Researcher: How does a binder cover exposed hydrophobic side chains while accommodating the charged and polar groups around them? That is the problem at this site on a DUF3768 domain-containing protein from a Hyphomicrobiales bacterium.

The target is: MEQLNYKIAQLNDECRQSGGRIGRLMLTEGFKVTFPIVDIAEINELVATYNDFNEENDPHSEHDMGFFDYQNYKIIWRIDYYDIDLNYRSEDPSNSQITTRVLTIMLASNY

The starting minibinder, of 72 residues, is: DFRSFEVELEYDSKEELQESLEELNKYIGSIDIEGKSGKVKVTFKGYDFDLEWNEDEDGKVTLRLKIERLEN

Modelled complex:
Amino acid sequence: MEQLNYKIAQLNDECRQSGGRIGRLMLTEGFKVTFPIVDIAEINELVATYNDFNEENDPHSEHDMGFFDYQNYKIIWRIDYYDIDLNYRSEDPSNSQITTRVLTIMLASNY
Amino acid sequence: DFRSFEVELEYDSKEELQESLEELNKYIGSIDIEGKSGKVKVTFKGYDFDLEWNEDEDGKVTLRLKIERLEN
């Protein structure tokens, strides 16, 4: 259990820290229409450097979501696990050979 | 460490794309998005912005945006 969650967290961290290049980056419509491209760049950097995980906000230690404030907005990021073709959920999120991680960044108001 | 990402954005018009670039344009004053398509590279606030846009026949604009964080 602990060892499996550690592997998943490691893969999630790699995806997030790469800005979704290891995996796929998705910006929601509400996020995209709210911010000019300079803010998009700054917010993506904040997601990539996010490290505010603890027992209260990440009780399973998966490192699969988080949130932070940017200006007067609350930003949420989340990683979802899909198969390679992005048709269905992954059958084994710890297996990177059959899993595509999708990093989604959104506004809390659109959640 | 060094970080980059790529995203595709859609705008209803060139005017909306221009608004998204307004801060960049105001500071450096050199981004020209005339024509049906184009590419430009701009460095601003420690990022390299690689912009590639294409306007379709309905006036909608697709922007392929690659952003790289500069070291130092």
């Amino acid at each position: 259990m602990e060892q499996l969650n550690y592997k998943i967290a490691q893969l999630n961290d790699e995806c997030r820290q790469s800005g979704g290049r290891i995996g796929r980056l998705m910006l929601t419509e509400g996020f995209k229409v709210t911010f000019p491209i300079v803010d998009i760049a700054e917010i993506n950097e904040l997601v990539a450097t996010y490290n505010d995980f603890n027992e209260e906000n990440d009780p399973h230690s998966e490192h699969d979501m988080g949130f932070f404030d940017y200006q007067n907005y609350k930003i949420i990021w989340r990683i979802d696990y899909y198969d390679i073709d992005l048709n269905y959920r992954s059958e084994d999120p710890s297996n990177s050979q059959i899993t595509t991680r999708v990093l989604t960044i959104m506004l809390a108001s659109n959640y | 460490d060094f970080r980059s990402f790529e995203v595709e954005l859609e705008y209803d018009s060139k005017e909306e794309l221009q608004e998204s670039l307004e801060e960049l344009n105001k500071y450096i004053g050199s981004i020209d998005i005339e024509g049906k398509s184009g590419k430009v590279k701009v460095t601003f606030k420690g990022y390299d912005f690689d912009l590639e846009w294409n306007e379709d026949e309905d006036g909608k604009v697709t922007l392929r945006l690659k952003i790289e964080r500069l070291e130092n």

Modeller: Every structure and binding effect here is predicted by computation, not measured. The binder sets its sheet and helix against the target's helical I37, V38 and A41 and strand residues L25 and L27, with target E42 and E45 alongside.

Researcher: What does E6T/Y11A/L63S do in the binder's strands? E6 grazes target L25, while Y11 and L63 graze target I37.

Modeller: That candidate is far less likely to bind, by the model. No reliable bound arrangement emerges. Shrinking two large side chains may undermine the fold, but no swap can be blamed individually.

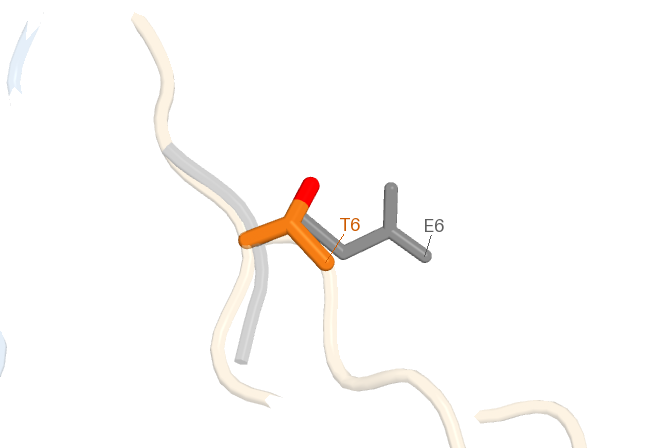
The binder's E6T swap, with the old side chain gray and the new orange; target residues, where drawn in close-ups, are blue. In every panel, a dashed line is a polar contact in that particular model; the discussion ignores those that don't recur across predictions.

Researcher: And L21A, in the helix, where the leucine rests against target I37?

Modeller: The model makes binding more likely, so this becomes the working design. Alanine only brushes I37, while binder F5 gains contact with target I40. Perhaps the smaller residue lets the binder settle differently.

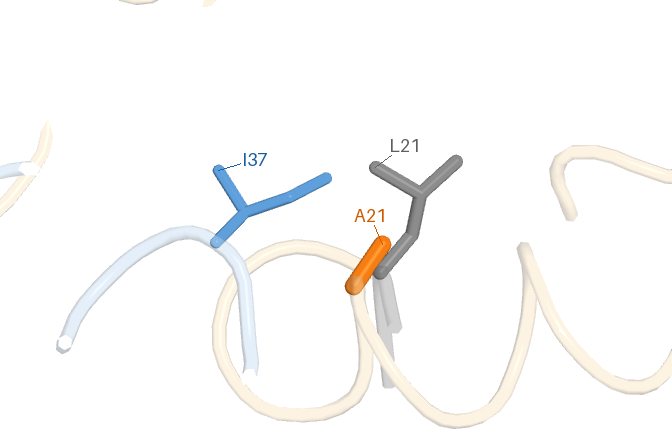
L21A beside target I37.

Researcher: What about F2Y? This loop phenylalanine lies against target E45 and A48, and its backbone hydrogen-bonds to that of target Q17.

Modeller: Binding is predicted to be less likely. Tyrosine loses those contacts and just grazes target R21. In this sequence, the added hydroxyl may favor another loop position.

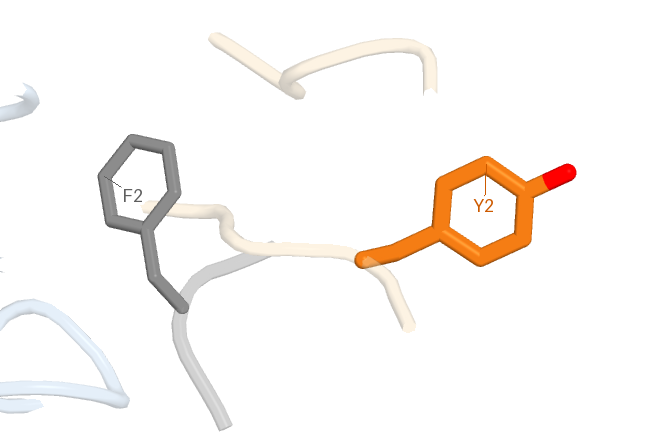
F2Y, with the earlier binder overlaid on the new pose.

Researcher: L51P changes a third-strand residue that lightly touches target I37. What follows?

Modeller: The candidate is much less likely to bind, and the model cannot place it with confidence. Proline lacks a backbone amide hydrogen, so it probably disrupts strand pairing.

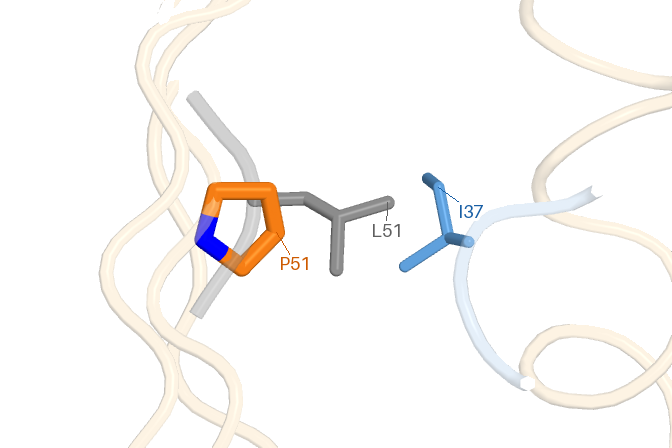
L51P near target I37.

Researcher: How does E23F fare? The helix glutamate skims target V38.

Modeller: By the model, binding becomes far less likely, with no dependable pose. So light a contact doesn't explain that; losing a soluble, helix-friendly residue might contribute.

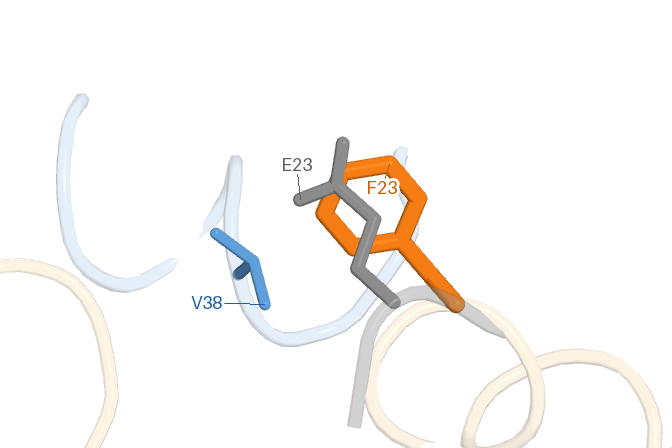
E23F beside target V38.

Researcher: And Y11M, where the first-strand tyrosine just reaches target I37?

Modeller: It comes out less likely to bind in the model. Methionine makes no lasting target contact. The ring may help support the binder's own structure.

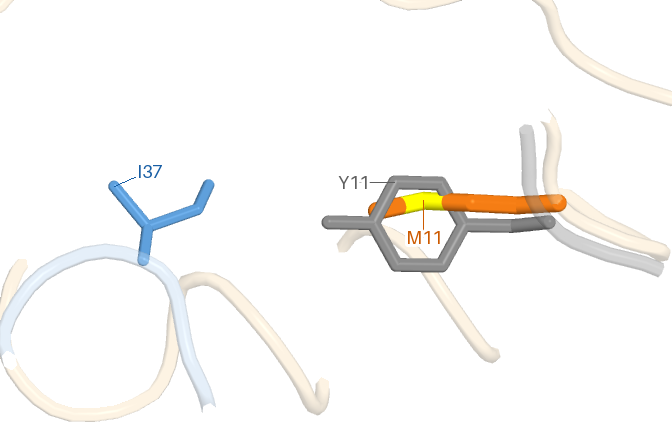
Y11M near target I37.

Researcher: Consider E8S/L24H/Y47D. Binder E8 grazes target K32, L24 meets target V38, and third-strand Y47 covers target A41, E42 and E45, hydrogen-bonding to E45.

Modeller: The model finds this far less likely to bind and gives no trustworthy complex. Aspartate would bring negative charge toward the target glutamates, and histidine would make a hydrophobic contact more polar. Either could hurt, but the swaps aren't separated.

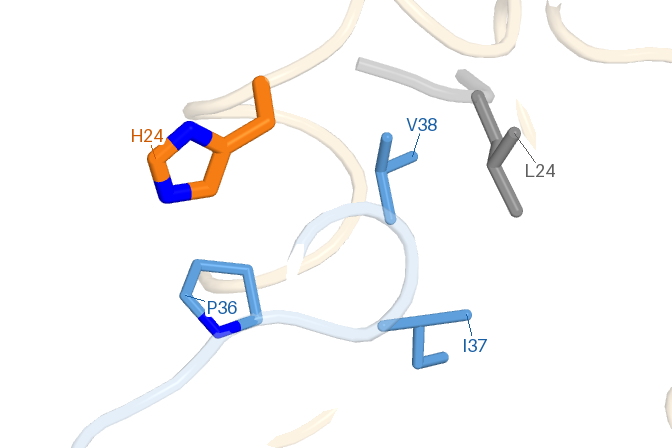
L24H overlaid on the earlier design's pose, with target P36, I37 and V38.

Researcher: What of F44Y, on the second strand, where phenylalanine sits against target V38?

Modeller: Predicted binding is about as likely as before, so F44 stays. Tyrosine keeps the contact, suggesting that the hydroxyl is tolerated but adds little.

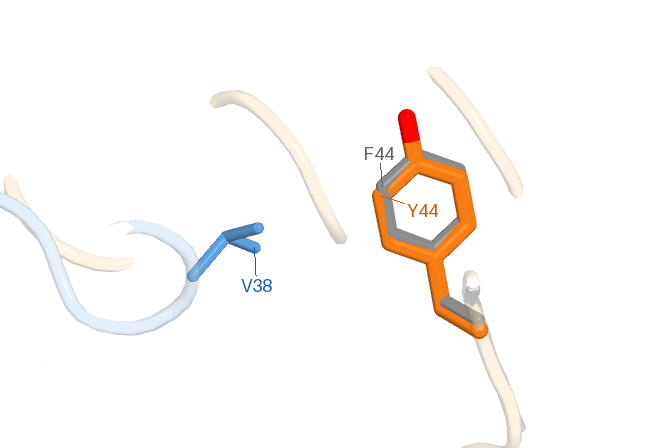
F44Y beside target V38.

Researcher: S4G alters a loop serine that lightly touches target S18 and R21. What happens?

Modeller: This candidate is more likely to bind, by the model, and S4G joins L21A in the working design. Glycine keeps those light touches, while binder F2 gains contact with target G19 and N44. Extra backbone freedom may help the loop seat that ring.

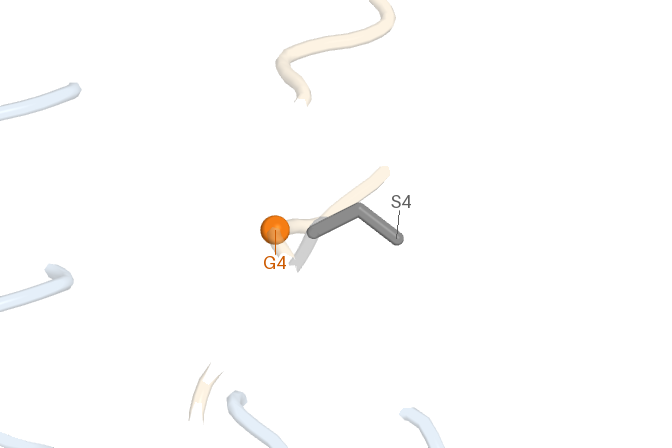
The binder's S4G swap.

Researcher: And E6I/E23I/F49V? Binder E6 brushes target L25, E23 now rests on target V38, and third-strand F49 spans target I37, V38 and A41.

Modeller: Binding is far less likely in the prediction, which settles on no credible pose. Valine may be too short to cover that patch, though the accompanying swaps, including another loss of E23, could also be responsible.

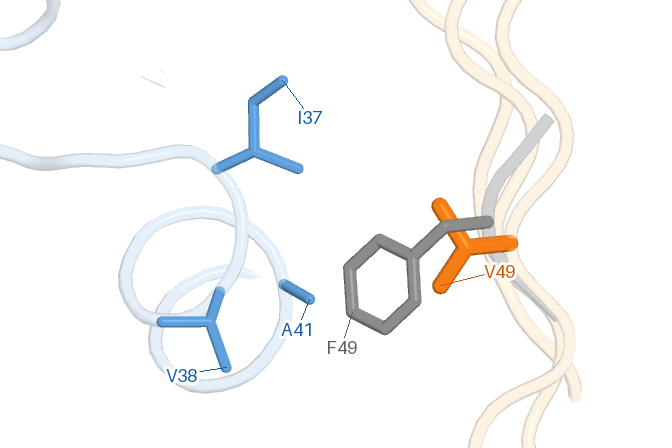
F49V with target I37, V38 and A41.

Researcher: What does D1N do at the binder's tip, where aspartate grazes target Q17?

Modeller: The modelled likelihood of binding is essentially unchanged, and D1 stays. Asparagine lies more fully against Q17, but binder E23 loses its contact with target V38, possibly an even trade.

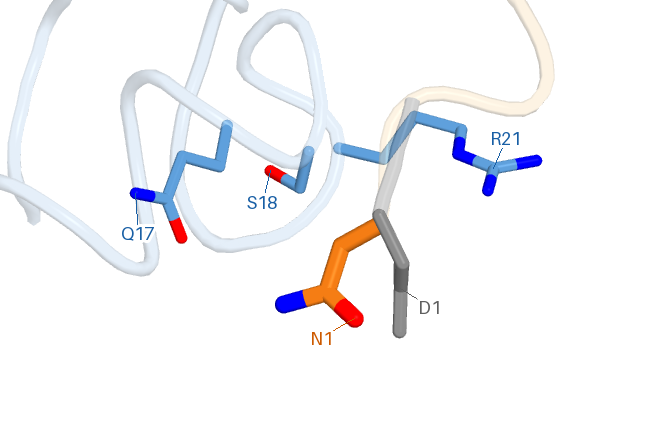
D1N with target Q17, S18 and R21.

Researcher: Take S20V/K45F/I67V. The binder's helical S20 touches target I37 and hydrogen-bonds to its backbone through both side chain and backbone. Loop K45 forms a salt bridge with target E42, and fourth-strand I67 meets target A41.

Modeller: Together they make binding less likely, by the model. V20 keeps the contact and backbone bond but lacks the bonding hydroxyl, F45 touches E42 without pairing charges, and V67 scarcely reaches A41. Elsewhere, binder L9 gains target L27 and binder E10 gains a backbone hydrogen bond to target K32, but binder L63 leaves I37 and binder D12 nears the like-charged target E29. Poorer polar pairing may outweigh the gains, though no swap is isolated.

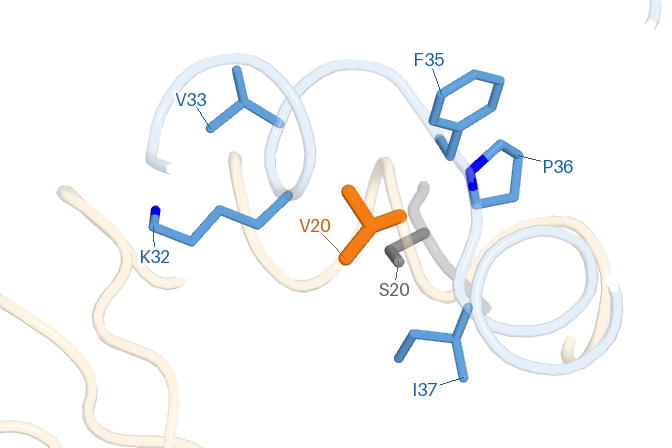
S20V with target K32, V33, F35, P36 and I37.

Researcher: What about F2Y/R3E/F49Y? Binder F2 contacts target G19, N44, E45 and A48, with its backbone bond to target Q17. Neighboring R3 grazes target R21, and F49 covers target I37, V38 and A41.

Modeller: The model judges this more likely to bind, and all three enter the working design. Y2 gives up Q17 and G19, keeps the other contacts and hydrogen-bonds to N44. E3 forms a salt bridge with R21, and Y49 covers the same patch, although binder K45 loses its bridge to target E42. Turning like charges into opposite ones plausibly helps. Since F2Y alone is unfavorable in an earlier background, its effect may depend on its neighbors, and the credit belongs to the combination.

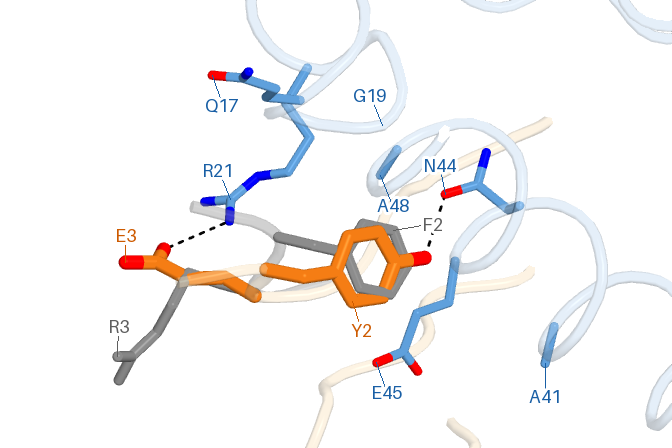
F2Y and R3E with target residues including R21, N44, E45 and A48.

Researcher: And E34G, at a loop position with no persistent target contact?

Modeller: It is about equally likely to bind, by the model, and isn't kept. Glycine makes no steady contact either, which probably explains the indifference.

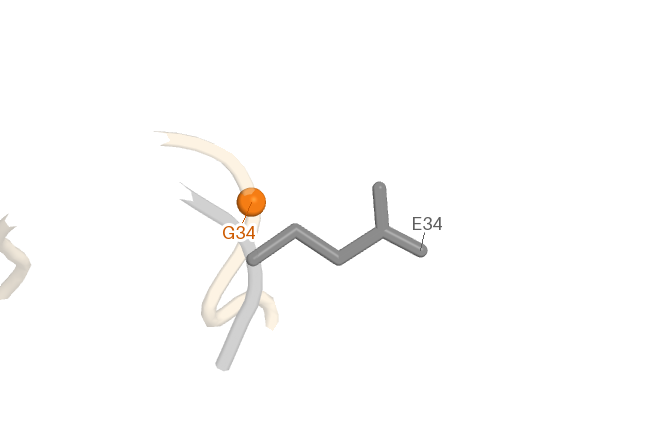
The binder's E34G swap.

Researcher: L65I changes a fourth-strand leucine lying against target I37. How does that go?

Modeller: Binding becomes less likely, according to the model. Isoleucine still touches I37, so the contacts don't explain it. Branching nearer the backbone may fit less comfortably.

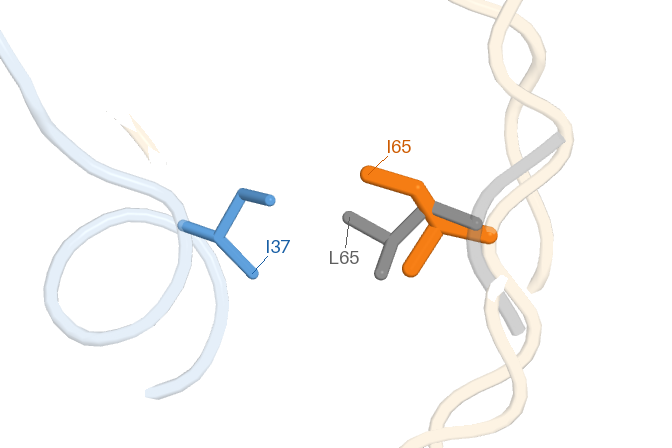
L65I beside target I37.

Researcher: What about E22S, where the helix glutamate has no stable contact with the target?

Modeller: Predicted binding is roughly as likely, so E22 remains. Serine doesn't engage the target either, suggesting this position lies outside the interface.

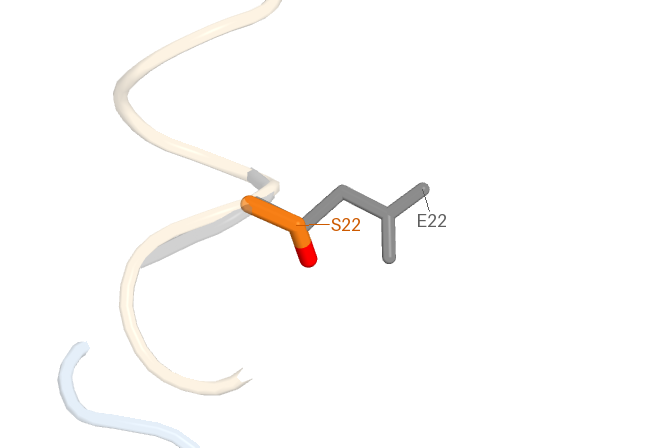
The binder's E22S swap.

Researcher: Which design comes out best overall?

Modeller: The one carrying F2Y/R3E/S4G/L21A/F49Y. By the model, it is far more likely to bind than the starting design, and its interface is confidently predicted.

Its sequence is: DYEGFEVELEYDSKEELQESAEELNKYIGSIDIEGKSGKVKVTFKGYDYDLEWNEDEDGKVTLRLKIERLEN

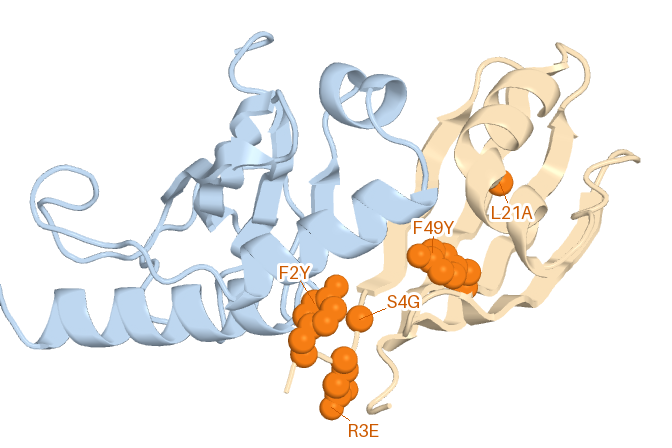
The whole final complex, with the target pale blue, the binder pale orange and side chains that differ from the start as orange spheres.

Researcher: So what does this target want from a binder?

Modeller: The predictions favor hydrophobic cover over target I37, V38 and A41: an aromatic ring at binder position 49, surrounded by L24, F44, L65 and I67, with a small residue at 21. Binder F5 and V7 extend that cover to target L25 and L27, and binder L9 meets target K32.

Around this patch they favor matched polar partners. Binder S20 bonds to the backbone of target I37, while binder Y47 and R69 engage target E45. In the opening loop, they favor glycine at 4 and, as part of a combination, tyrosine at 2 for target N44 and glutamate at 3 for target R21.

They argue against proline at strand position 51, phenylalanine at 23, methionine at 11 and even isoleucine at 65. Combinations that remove the rings at 11, 47 or 49, or the hydroxyl at 20, are also predicted to do worse, although the share of each swap remains unknown.